# Changing a nanobody against LolD

The target is the lipoprotein-releasing system ATP-binding protein LolD from Psychrobacter cryohalolentis.

Target sequence: MSAILKATNINKIYDEGAVSTQVLTGLDLTVTAGERIAIVGTSGSGKSTLLHLLGGLDTPTSGEVWLHGQLLNSMNETERGAMRNKHLGFIYQFHHLLAEFTAIENVAMPLLMRPEVSTAEARQQAIDILNSVGLEHRLAHRPGELSGGERQRVAIARALVTKPSLILADEPTGNLDYDNAQSVFGLLSELQSTMQTALLMVTHDRNLAALADRQLLLRNGHWENY

Starting nanobody (both chains numbered sequentially): QVQLVESGGGVVQTGDSLMLSCTVSGHISSRVLLGWFRQTPRKQREFVAAIKRSGPSAIYGNSVKGRFTVSRDNAKNMVYLRMNSLKPEDTAVYFCAVISLDYYGSDSNSGFQYWGQGTQVTVSS

All structures and effects on binding described here were computed, and none was tested experimentally.

## 1. Y103S/S108P

In the binder's CDR3, Y103 packed against target R158, while S108 had no stable contact. The candidate scored above the starting design and became the template.

The pose shifted: S103 only grazed target R84, P108 settled against target Y92 and H96, and binder E46 gained a salt bridge to target R142. Proline may have stiffened the loop while offering a nonpolar surface to those rings, though neither change was tested alone.

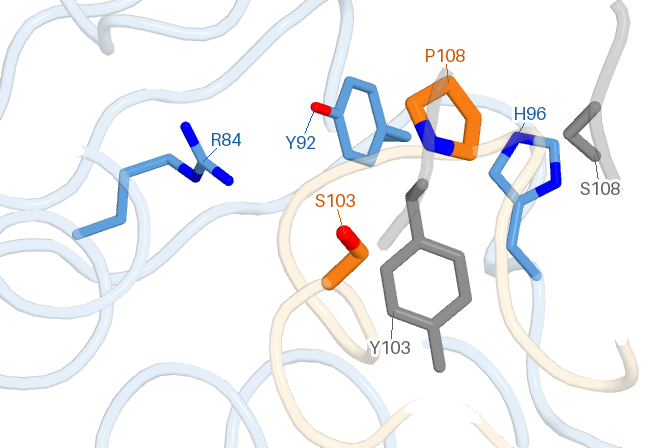
Y103S/S108P near target R84, Y92 and H96, with the old binder overlaid on the new pose, old side chains gray, new ones orange and target residues blue. Only one of the repeated predictions is pictured each time, with dashes for its possible hydrogen bonds; the discussion ignores those that don't recur across predictions.

## 2. K52Y/L101V/Y104L/G105W

In CDR2, binder K52 hydrogen-bonded to the backbone of target L112. In CDR3, L101 touched target M113, Y104 lay against target L98 and M109 and hydrogen-bonded to target N106 and R158, and G105 brushed target F90, Y92 and R158. This candidate fell far below the template.

Y52 and V101 contacted target M113, L104 retained only target L98, and W105 packed where glycine had brushed. The pose moved, breaking salt bridges from binder R45 and E46 to target E100 and R142. Accommodating the larger rings may have pulled the framework away.

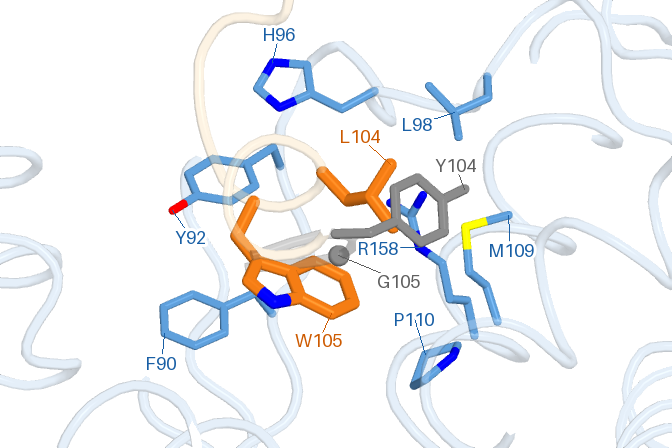
Y104L/G105W with target F90, Y92, L98, M109 and R158.

## 3. R53A/D102S/G105S/G111Y

Binder R53, in CDR2, had no steady partner. In CDR3, D102 skimmed target G81, R84 and M113, G105 remained near target F90, Y92 and R158, and G111 grazed target L98. The candidate outperformed the template in silico and replaced it.

Y111 covered target L98 and M109, while the other new residues made little or no contact. In the shifted pose, binder L33 gained target L112 and M113, and binder Y104 lost contacts. Burying these hydrophobic target residues probably contributed.

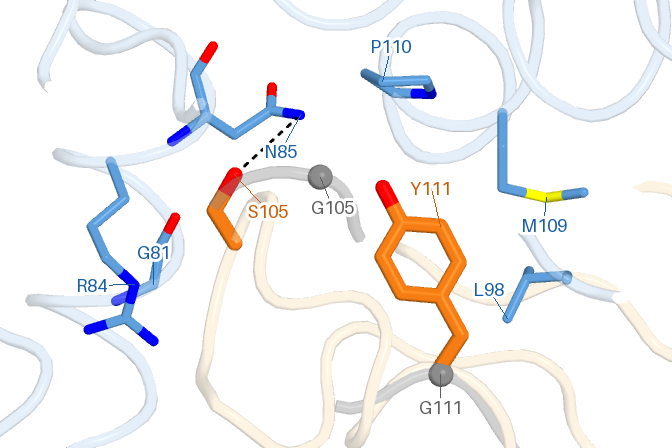
G105S/G111Y near target R84, L98 and M109, with the old binder overlaid on the new pose.

## 4. R31M/L101F/S105E/P108E

Binder R31, in CDR1, rested on target P115, and L101 on target M113. S105 lightly touched target L57, as P108 did target Y92 and L98. The result was about level with the template, which was kept.

M31 still met target P115, E105 made only faint contacts, and F101 spread across target L98, M109, P110, M113 and R158. However, E108 sat near the like charge of target E100, and binder E46 lost its salt bridge. Better packing and poorer electrostatics may have cancelled out.

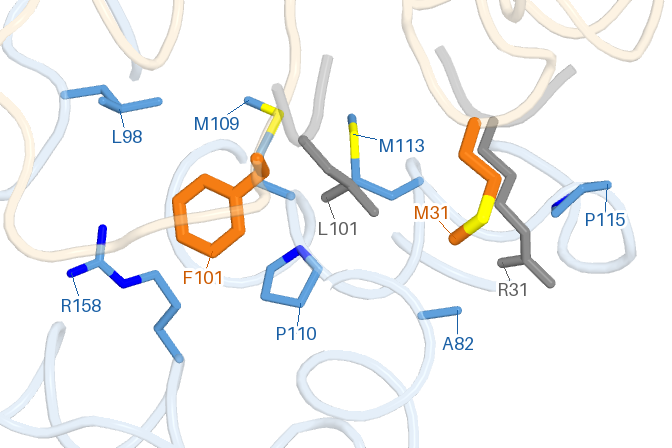
L101F/R31M with target L98, M109, M113, P115 and R158.

## 5. R31S/A58T/I59L/Y104S

Binder R31 lay on target P115. In CDR2, the A58 backbone hydrogen-bonded to target T119, and I59 packed against target T119 and R123. Y104 by now only grazed target L57. Scoring above the template, this candidate took its place.

S31, T58 and L59 preserved the contacts with target P115 and T119, and S104 skimmed target E77 and R84. Binder S54 and S57 gained hydrogen bonds to the target's P115 backbone and T119, respectively, suggesting that CDR2 sat more snugly.

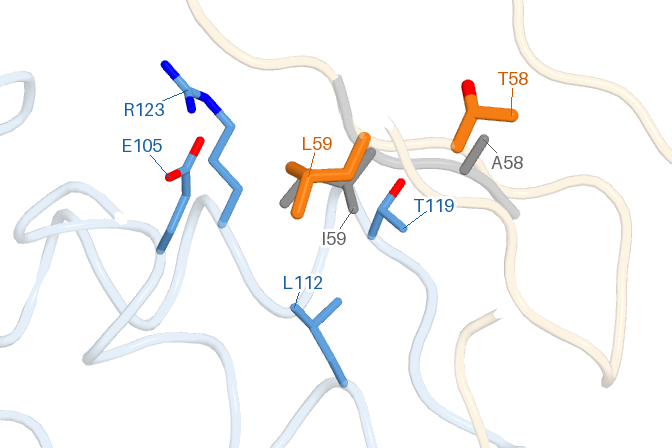
I59L/A58T with target E105, L112, T119 and R123.

## 6. T58L/D107Q/P108F/N109I

Binder T58 bonded to target T119 through its backbone. In CDR3, D107 brushed target H96, P108 packed against target L57, F90 and Y92, and N109 against target R158. The candidate underperformed in silico and was dropped.

L58 kept the backbone bond, Q107 made only light contacts, F108 additionally reached target R84 and G89, and I109 added target F90. Yet binder S31, L33 and K52 lost contacts along target L112 to P115. A bulkier CDR3 may have unseated the other loops.

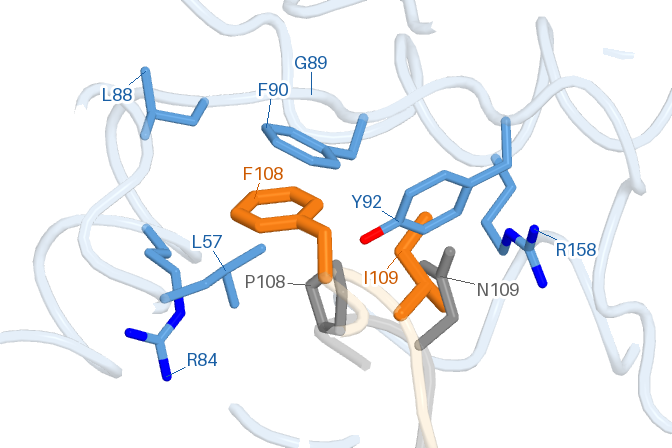
P108F/N109I with target L57, R84, F90, Y92 and R158.

## 7. L33A/S103G

Binder L33, in CDR1, packed against target L112 and M113, whereas S103 scarcely touched target E77. This pair scored far below the template.

A33 barely reached target M113, G103 remained marginal, and binder S57 lost its hydrogen bonds to target T119. Alanine probably left a hydrophobic gap, although extra flexibility from glycine could also have hurt.

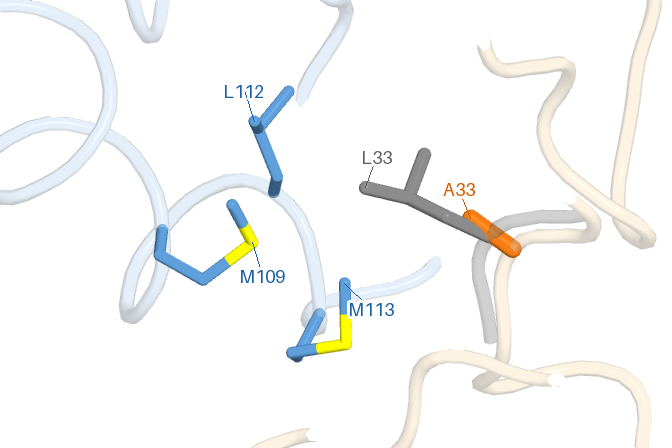
L33A with target M109, L112 and M113.

## 8. F112I

Binder F112, late in CDR3, lay against target E100 and F101. The candidate outperformed the template in silico and was carried forward.

I112 packed against target F101 alone. A smaller aliphatic side chain may have preserved the useful hydrophobic contact without crowding the target's glutamate.

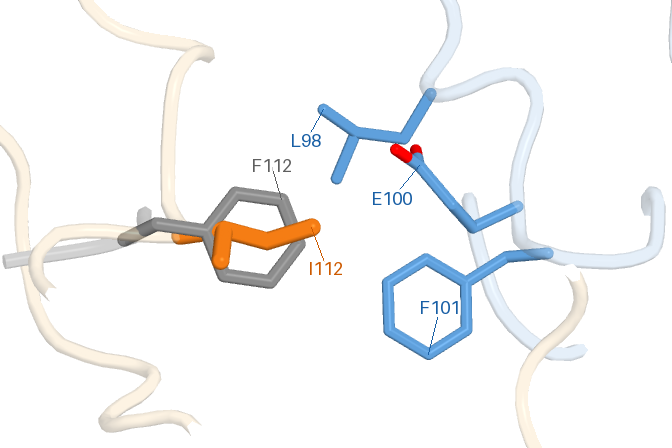
F112I with target L98, E100 and F101.

## 9. S54Y

Binder S54 touched target P115 and hydrogen-bonded to its backbone. The candidate roughly matched the template, which stayed.

Y54 found no lasting partner, while binder S31 gained a hydrogen bond to the backbone of target M113. The serine's bond was apparently dispensable.

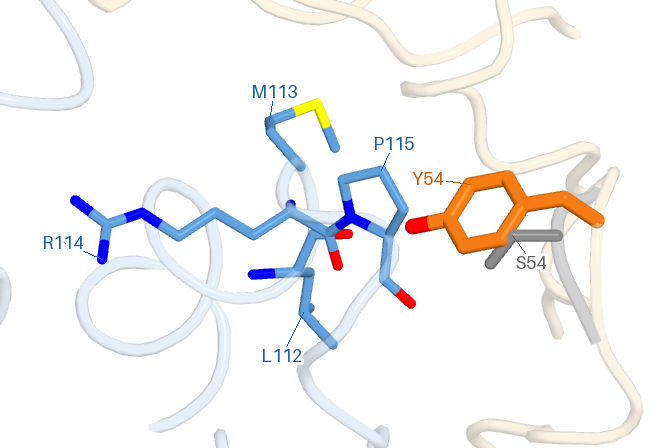
S54Y with target L112, M113, R114 and P115.

## 10. T58S/I99L/S105W/I112Y

Binder T58 held its backbone bond to target T119. In CDR3, I99 grazed target F101, M109 and M113, S105 grazed target L57, and I112 packed against target F101. Together the changes scored below the template.

S58 kept the bond, L99 packed against target F101 and M109, W105 against target L57, and Y112 hydrogen-bonded to target E100. But binder E46 lost its salt bridge, F47 its backbone bond to target E100, and D107 its bond to target H96. The large rings may have displaced these polar anchors.

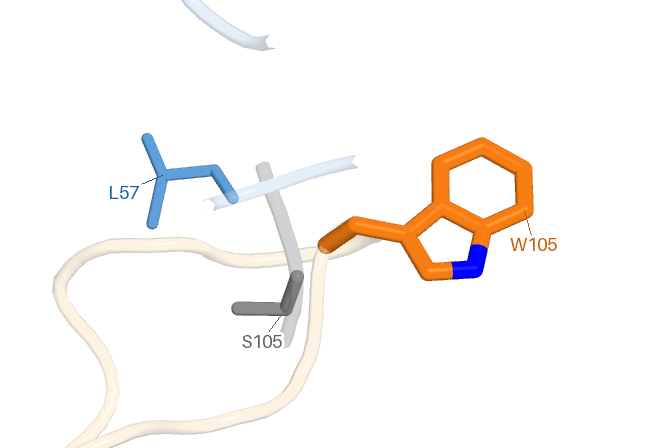
S105W beside target L57.

## 11. I99L

Binder I99 sat loosely against target F101, M109 and M113. Made alone, this change scored about the same as the template and was not kept.

L99 packed against target F101 and M109, but binder Y111 lost target L98 and binder I112 lost target F101, an apparently even trade. The decline in candidate 10 therefore probably involved its other changes.

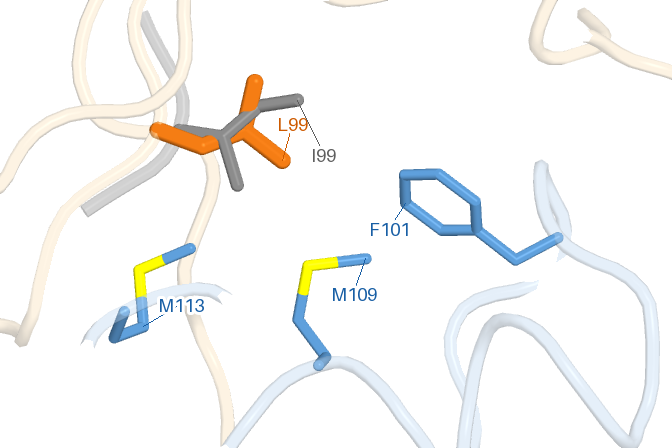
I99L with target F101, M109 and M113.

## 12. S104R

Binder S104 had only glancing contact with target L57, E77 and R84. There was little difference in silico, so the template remained.

R104 made no stable contact, even with the oppositely charged target E77. In this pose the position probably faced mostly solvent.

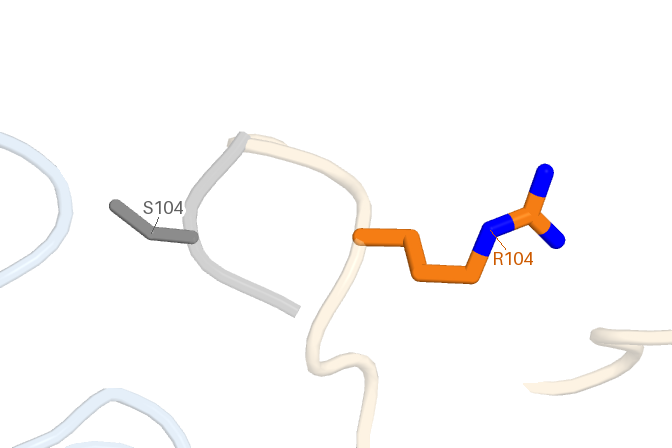
S104R with the old binder overlaid on the new pose and no target residue close enough to draw.

## 13. S110I

Binder S110, in CDR3, just touched target L98. The candidate underperformed the template in silico.

I110 packed against target L98, M109 and M113, while binder L33 moved from target L112 to M109, and CDR2 lost contacts with target P115 and T119. With binder Y111 already covering this patch, extra bulk may have disturbed the existing fit.

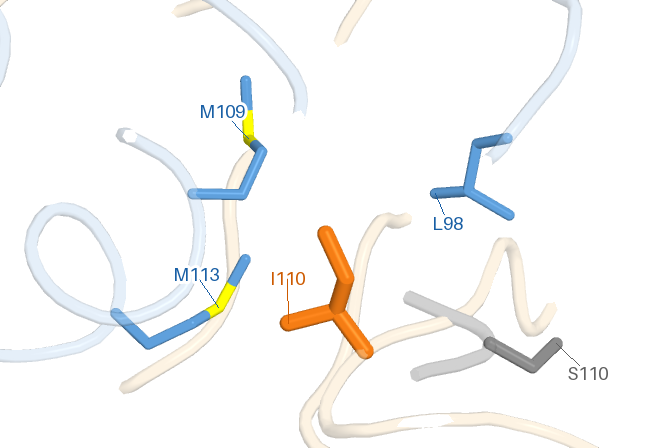
S110I with target L98, M109 and M113.

## 14. S54L/S106L

Binder S54 bonded to the backbone of target P115, and S106, in CDR3, brushed target H52 and Y92. The candidate came out level with the template and was set aside.

L54 had no steady contact, and L106 remained as peripheral as the serine. Neither leucine seemed to bury enough surface to matter.

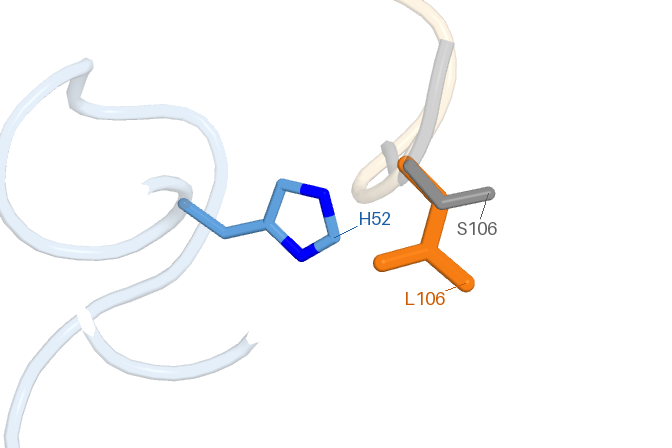
S106L near target H52.

## 15. L33I

Binder L33 rested on target L112 and M113. This candidate scored much like the template, which was retained.

I33 preserved both contacts, although binder S54 let go of target P115. Alongside candidate 7, this suggested that hydrophobic size mattered more here than branching.

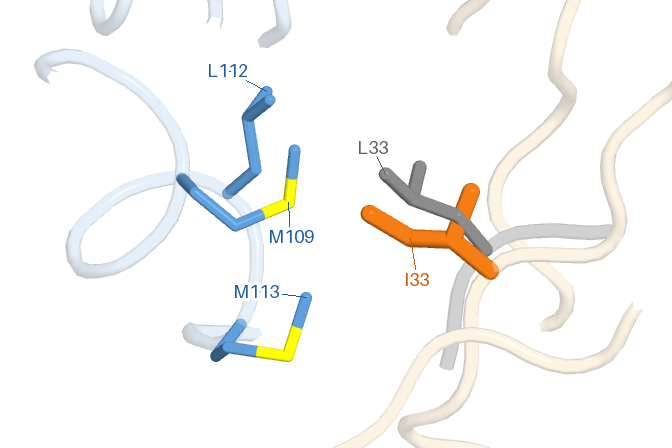
L33I with target M109, L112 and M113.

## The resulting design

Candidate 8 was the best overall and scored far above the start, with a confidently predicted interface. It combined the changes from candidates 1, 3, 5 and 8.

Final sequence: QVQLVESGGGVVQTGDSLMLSCTVSGHISSSVLLGWFRQTPRKQREFVAAIKASGPSTLYGNSVKGRFTVSRDNAKNMVYLRMNSLKPEDTAVYFCAVISLSSSSSDPNSYIQYWGQGTQVTVSS

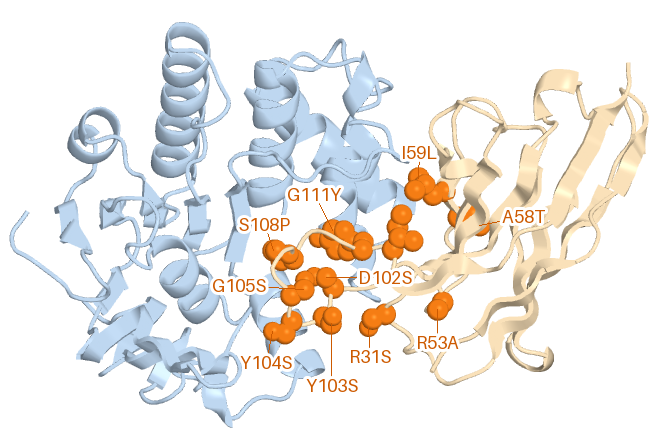
The final complex, with the target pale blue, the binder pale orange and side chains that differ from the start as orange spheres.

The predictions favor hydrophobic cover of the target's L98, F101 and M109 to M113. The binder supplied it with leucine or isoleucine at 33, L101, Y111, framework F37 and F47, and isoleucine in preference to phenylalanine at 112. Compact binder P108 suited target L57, F90 and Y92.

Around that core, they favor polar anchors: binder R45 and E46 paired with target E100 and R142, K52 bonded to the backbone of target L112, R114 and V117, S57 and T58 held target T119, and D107 and N109 met target H96 and R158. Binder positions 54, 104 and 106 tolerated the replacements tried on the final template.

The predictions argue against isoleucine at binder position 110 and, less certainly because other changes came with them, alanine at 33, tryptophan at 105 and phenylalanine at 108. Added bulk repeatedly won local contacts at the expense of anchors elsewhere.